The target is a DNA-binding MarR family transcriptional regulator from Rhizobiaceae.

Target sequence: MIVTAHEILHSHGILLRRCQQVALAMFTQEAGDLGFSPTQYSALAFAHIEPGIHQNTMGERIALDRSSVTKCLEGLESQGFVRREVDPSDKRARLIYITPEGEEMLKQVAAAARRARKRFHAALGEAEFGHLMDQLSAFSRVLEEPEEGK

Starting minibinder: MSQEERAREFARLAQAFYRSARRKLEDSEEGGGLSPEQKKAIRRDLKSLLTFRFFFFGGDDDDDFRRFFFN

Structure prediction before any mutation:
């Protein structure tokens, strides 16, 4: 280990990891029997909203590196929830489309997410929850490139 | 751990993450530079956390989803 335990506990990367672990536990409590990860849910949602989204753009939307987004989409494709097509204008590129089976699964996972949301609101109260989400969203936009921030 | 305890733990950790990441960016603007790659890495980490936000806000239609991710 090249850093002290104190530095690890205070690094933003460790805090993010712990947030993700807690969110995964809450997701699993509501949607565990569907066999879906939060990342797969996000990918499926973006495939629904942006039919034909480029695979690299999907990775940017859900904040995954190239290998991780490829694994995520391969999993969804193998389950029949998305299909990937070669972009006719760029043979190295893949376009992502949600399937009818994917649409149905998205509805089920979204319902589970709404149940988790209700528990989150109940624990924090609406004002604190809204404030927290606004802070995180505003901070994410501060990091965007100027031409992408608007 | 109950779901309510998990929700409070998530909020506590997300606040700590926000403060830590913000301090790092403020340092880059006022006294020490973060490289474009370091800024990009922090943005990716934060966006990764925000994808779980849609998980918690789950919408019934495309307008709810757009408001959540693009608002």
């Amino acid at each position: 280990m090249i850093v002290t335990a104190h530095e690890i506990l205070h690094s933003h990367g460790i805090l993010l990891r712990r947030c993700q672990q807690v969110a995964l536990a809450m997701f699993t409590q509501e949607a565990g029997d569907l066999g879906f990860s939060p990342t797969q849910y996000s990918a499926l949602a973006f495939a629904h909203i942006e039919p034909g989204i480029h695979q690299n753009t999907m990775g940017e939307r859900i904040a995954l590196d190239r290998s991780s987004v490829t694994k995520c989409l391969e999993g969804l494709e193998s389950q029949g929830f998305v299909r990937r097509e070669v972009d006719p204008s760029d043979k190295r590129a893949r376009l992502i489309y949600i399937t009818p089976e994917g649409e149905e699964m998205l509805k089920q996972v979204a319902a589970a997410a709404r149940r988790a949301r209700k528990r989150f609101h109940a624990a924090l109260g609406e004002a604190e929850f809204g404030h927290l989400m606004d802070q995180l969203s505003a901070f994410s936009r501060v990091l965007e490139e100027p031409e992408e921030g608007k | 751990m109950s779901q309510e305890e998990r929700a409070r733990e998530f909020a506590r950790l997300a606040q700590a993450f926000y403060r830590s990441a913000r301090r790092k960016l403020e340092d880059s603007e006022e006294g020490g530079g973060l490289s474009p790659e370091q800024k990009k890495a922090i943005r990716r980490d934060l966006k990764s956390l925000l994808t779980f936000r849609f998980f918690f806000f789950g919408g019934d239609d495309d307008d709810d989803f757009r408001r959540f991710f693009f608002n």

All structures and outcomes here are computed rather than measured, so real binding may differ.

The first round makes Phe52→Arg in the binder's second helix, and predicted affinity falls sharply. The phenylalanine lies against target Gln20, Ala23 and Pro38, whereas the arginine variant cannot be placed reliably. A charge is probably hard to accommodate on this largely nonpolar patch. The starting design remains the template, the best design so far, on which each mutation is made.

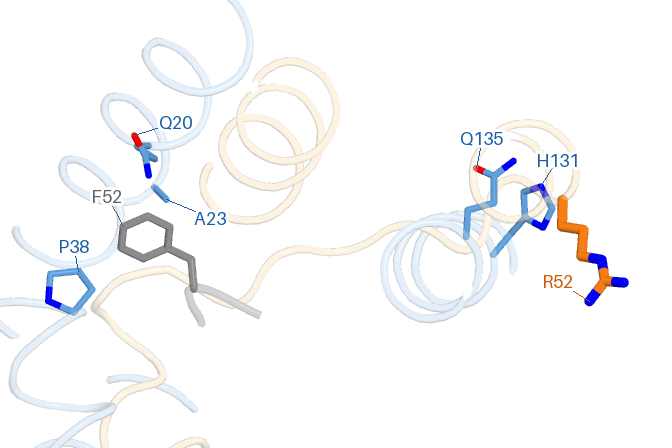
Phe52→Arg laid onto the earlier pose near target Gln20, Ala23 and Pro38, with the old side chain gray, the new one orange and target residues blue. The close-ups each come from a single predicted structure, whose polar contacts are dashed; a bond that most other predictions lack is treated as absent in the text.

Arg53→Val, at the next position, is predicted to stabilize the complex greatly. Both side chains touch target Met133, and elsewhere binder Phe56 loses target Ala23 and binder Phe65 loses target Ala45, so the contacts do not explain the gain. Plausibly a small hydrophobic group suits the methionine better than a long, charged one. This variant becomes the template.

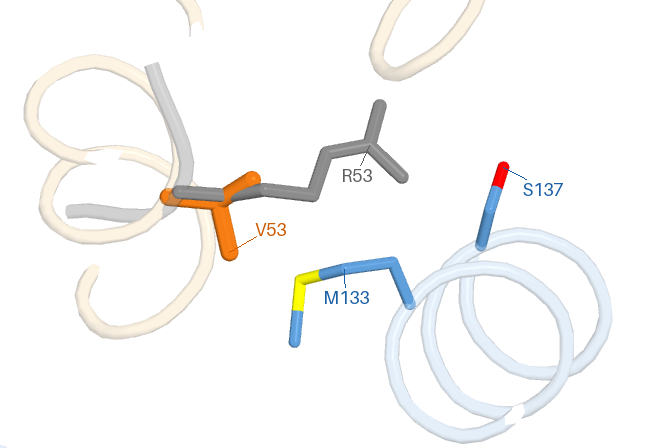
Arg53→Val with target Met133 and Ser137.

With Asp62→Val, in the loop after the second helix, predicted affinity falls. The aspartate has no consistent partner in the template, while the valine reaches target Ile49. In the first helix, Arg6 gains a hydrogen bond to target Gln29 and Glu9 meets target Val22. These additions leave the decline unexplained, and Asp62 stays.

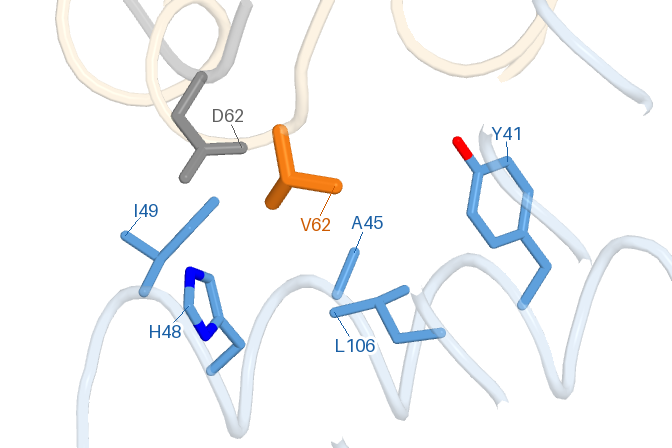
Asp62→Val with target Tyr41, Ala45, His48, Ile49 and Leu106.

Phe10→Gln, in the first helix, is predicted to destabilize the complex severely. The ring sits against target Cys19 and Phe120, and with glutamine no dependable binding mode emerges. A smaller, polar amide is likely a poor substitute among these hydrophobic side chains.

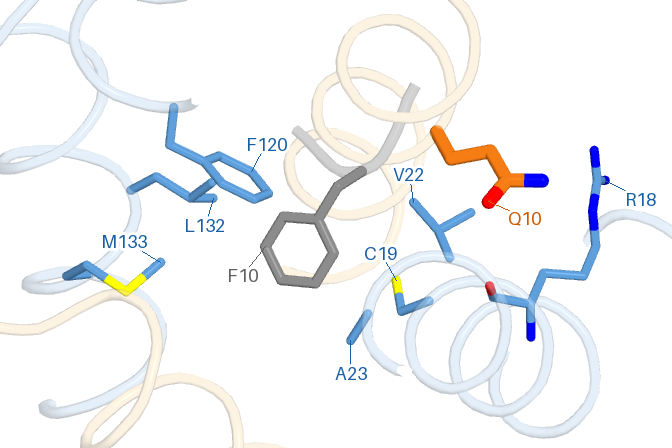
Phe10→Gln laid onto the earlier pose, with target residues including Cys19, Phe120, Leu132 and Met133.

A steep drop in predicted affinity follows Leu13→Arg, one helical turn along. Leucine rests on target Arg18 and Cys19, but the variant's placement is uncertain. The mutation may both remove nonpolar packing and bring a positive charge up against the target's arginine.

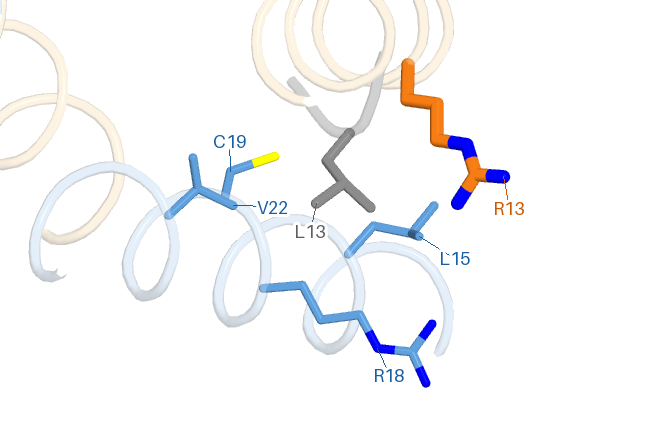
Leu13→Arg with target Leu15, Arg18, Cys19 and Val22.

Arg43→Lys, in the second helix, leaves predicted affinity essentially unchanged. Lysine keeps the contacts with target Leu143 and Glu144 but lacks arginine's hydrogen bond to the Leu143 backbone. Elsewhere, binder Thr51 picks up target Phe46 and binder Phe57 picks up target Arg117. Either long, basic side chain seems acceptable, and the template keeps arginine.

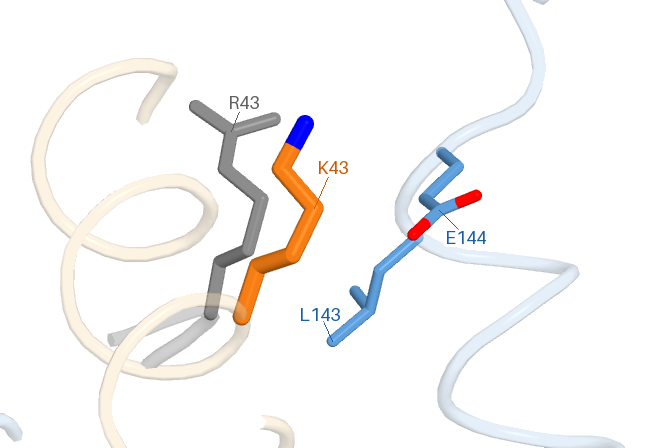
Arg43→Lys with target Leu143 and Glu144.

The next round, Arg8→Glu in the first helix, is predicted to destabilize the complex. Both residues only graze target Ala123 and Leu124, and binder Gln3 gains a hydrogen bond to target Glu30, so direct contacts offer no explanation. The charge reversal might affect broader electrostatics or the binder's own helix.

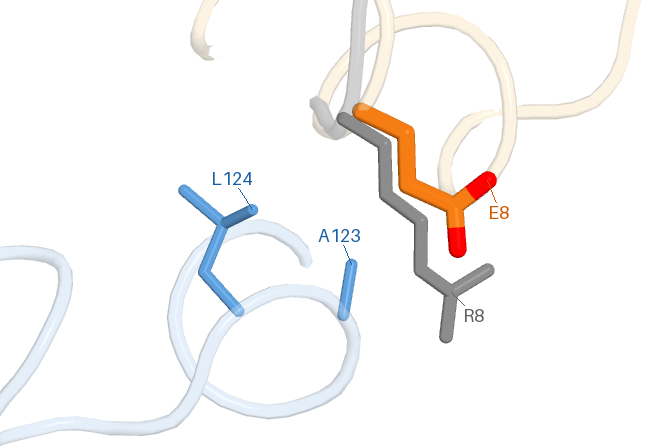
Arg8→Glu with target Ala123 and Leu124.

Predicted affinity plunges with Phe10→Tyr. Phenylalanine's fit against target Cys19 and Phe120 again gives way to an unresolved binding mode, although only a hydroxyl is added. Together with the glutamine result, this suggests a snug site that is intolerant of polar groups, even on an aromatic ring.

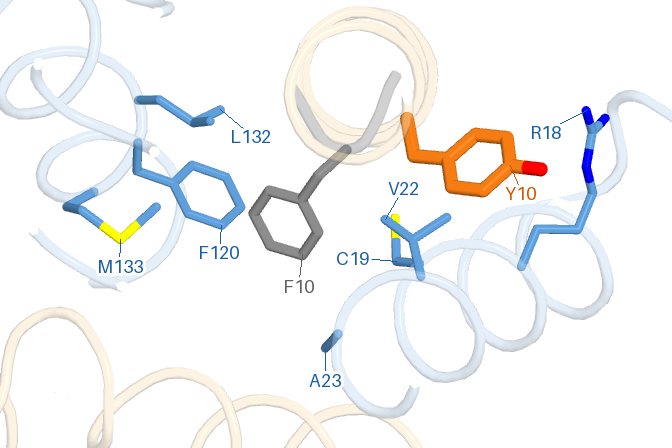
Phe10→Tyr laid onto the earlier pose, with target residues including Cys19, Val22, Ala23 and Phe120.

Phe52→Val lowers predicted affinity. In the current template the ring presses on target Ala23, which valine scarcely reaches. Binder Phe56 gains target Pro38, while binder Lys47 loses its hydrogen bond to the backbone of target Glu60. Read alongside the arginine variant, this implies that position 52 needs both bulk and nonpolar character.

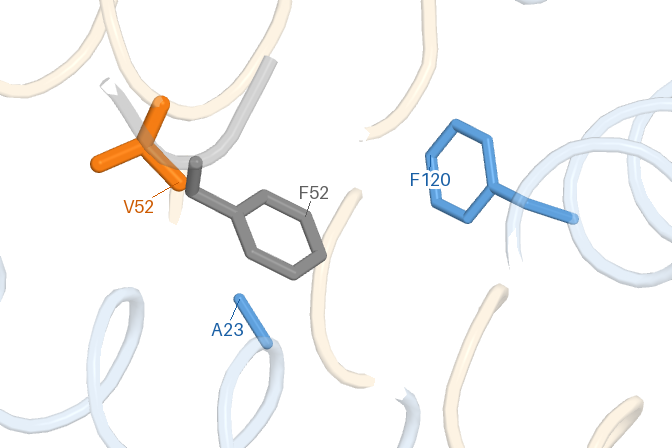
Phe52→Val with target Ala23 and Phe120.

Tyr18→Met, in the first helix, makes no appreciable difference to predicted affinity. Methionine retains tyrosine's contacts with target Gln135 and Phe139 and adds Leu136. Binder Ala14 shifts from target Leu132 to Leu136, while binder Phe17 loses target Leu136 and binder Phe70 loses target Arg61. A flexible hydrophobic chain apparently serves as well as the ring. Tyr18 is retained.

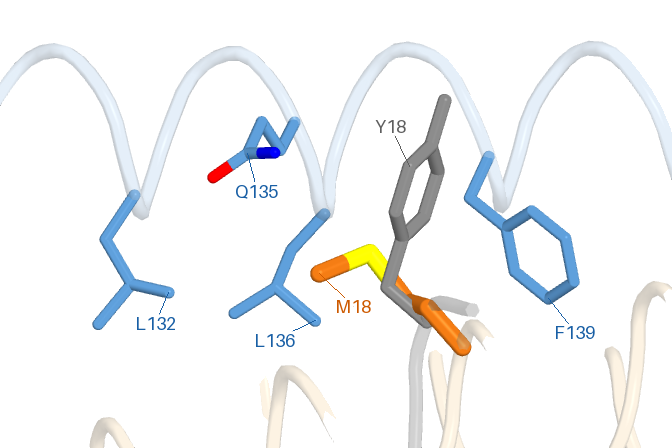
Tyr18→Met with target Leu132, Gln135, Leu136 and Phe139.

For Glu9→Arg, also in the first helix, the predicted destabilization is large. The glutamate forms a salt bridge with target Arg18, and the variant has no trustworthy pose. Attraction probably turns into repulsion, echoing the result at position 13, which faces the same target arginine.

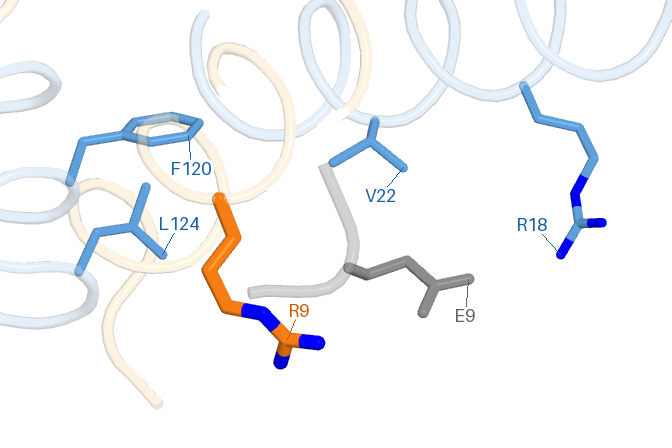
Glu9→Arg laid onto the earlier pose, with target Arg18, Val22, Phe120 and Leu124.

Near the binder's N-terminus, Gln3→Asp brings a large fall in predicted affinity. Glutamine touches target Met26, Gln29 and Arg119, whereas aspartate keeps only Arg119, now with a salt bridge. Binder Arg6, Ala7 and Phe10 gain target Gln29, Ala123 and Val22, respectively, and binder Phe17 loses target Leu136. The ion pair seemingly cannot make up for a shorter, charged side chain that leaves the methionine behind.

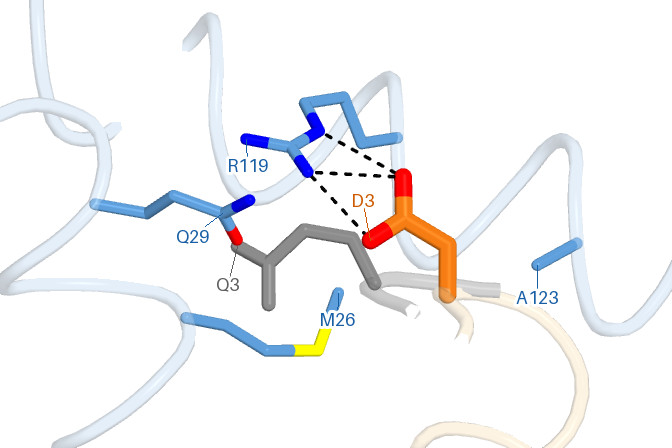
Gln3→Asp with target Met26, Gln29, Arg119 and Ala123.

Phe57→Val, at the end of the second helix, is predicted to destabilize the complex. Both residues contact target Phe129, and binder Asp45 gains a hydrogen bond involving the backbone with target Gln20. No partner is lost, but valine presumably covers less hydrophobic surface than the ring does.

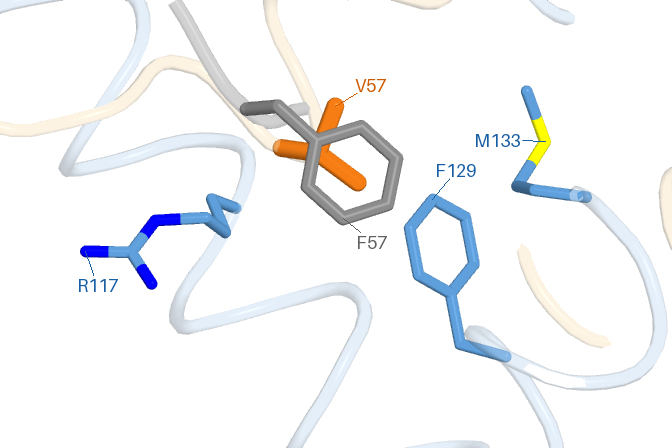
Phe57→Val with target Arg117, Phe129 and Met133.

Predicted affinity declines with Gly59→Ile in the adjoining loop. Glycine has no stable target contact, and isoleucine just brushes target Arg117. Binder Phe57 gains packing and a backbone hydrogen bond with that arginine, but binder Lys47 loses its bond to the backbone of target Glu60. The loop may need glycine's flexibility more than an extra side chain.

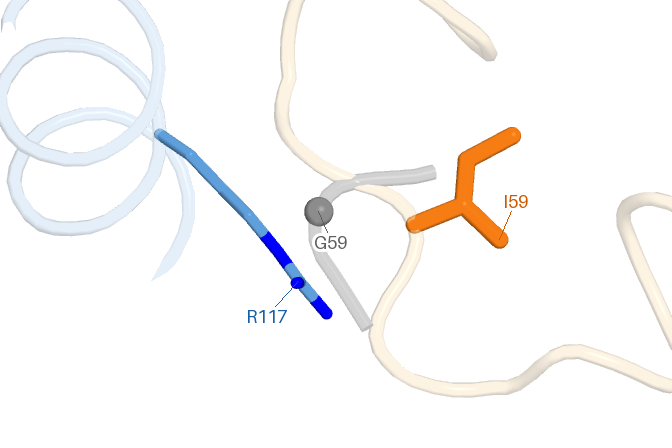
Gly59→Ile with target Arg117, the old binder laid onto the new pose.

Asp45→Leu, in the second helix, is predicted to destabilize the complex markedly. Aspartate lies against target Leu16, while leucine meets target Phe139 with the binder in a different pose. Matching a neighboring leucine looks attractive, but the added hydrophobic surface may encourage another, less favorable arrangement.

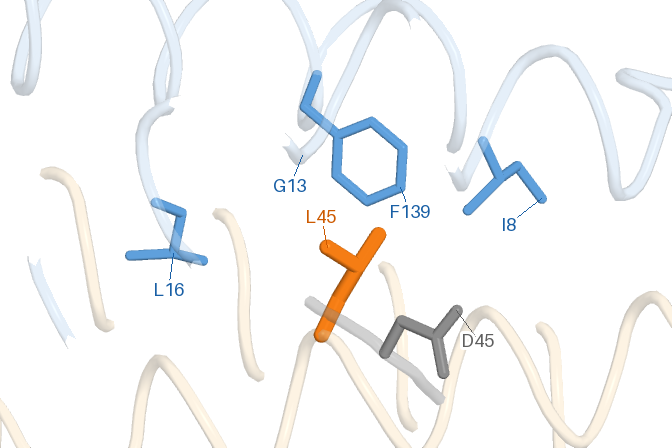
Asp45→Leu with target Ile8, Gly13, Leu16 and Phe139.

With Gln3→Leu, predicted affinity rises. Leucine keeps target Met26 and Arg119, gives up Gln29, and adds Ala116 and Phe120. Binder Glu4 gains a salt bridge to target Arg119, binder Arg6 a hydrogen bond to target Gln29, and binder Phe10 a contact with target Met26, while binder Phe70 loses target Glu50. Given the aspartate result, position 3 appears to face a hydrophobic patch, with the nearby charge better met from position 4. The mutation is carried forward.

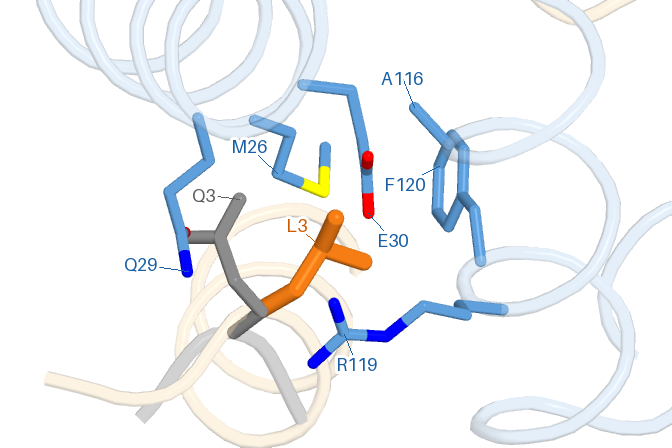
Gln3→Leu with target Met26, Gln29, Glu30, Ala116, Arg119 and Phe120.

The best design overall combines Arg53→Val + Gln3→Leu, with a confidently modelled interface and predicted affinity far above that of the start.

Final sequence: MSLEERAREFARLAQAFYRSARRKLEDSEEGGGLSPEQKKAIRRDLKSLLTFVFFFFGGDDDDDFRRFFFN

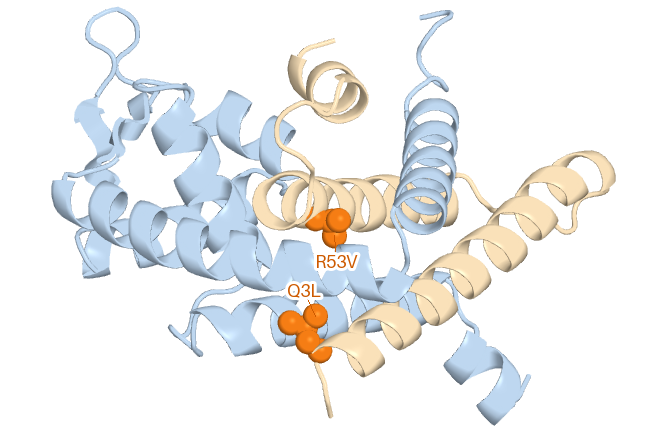
The final complex, with the target pale blue, the binder pale orange and the side chains that differ from the start as orange spheres.

For this target, the predictions favor a hydrophobic interface carried mainly by the binder's first two helices. In the first, binder Leu3 and Phe10 share target Met26 and Phe120, and binder Leu13 covers target Arg18 and Cys19. In the second, binder Phe52 spans target Ala23, Leu24, Phe27, Pro38 and Tyr41 in the final model, and binder Phe57 reaches target Met26, Phe27 and Phe120. Positions 10, 52 and 57 do best with phenylalanine among the residues tried, while position 53 prefers valine to arginine beside target Met133. Position 18 accepts tyrosine or methionine, and position 43 arginine or lysine.

The predictions also favor keeping binder Glu9 near target Arg18, although their salt bridge is absent from the final model, along with binder Arg8, Asp45, Gly59 and Asp62. They argue against arginine at binder positions 9, 13 and 52, polar groups at 10, aspartate at 3, and shrinking the rings at 52 and 57. Added hydrophobicity is predicted to help where it meets the target's nonpolar surface at positions 3 and 53, but to hurt at 45 and at loop positions 59 and 62.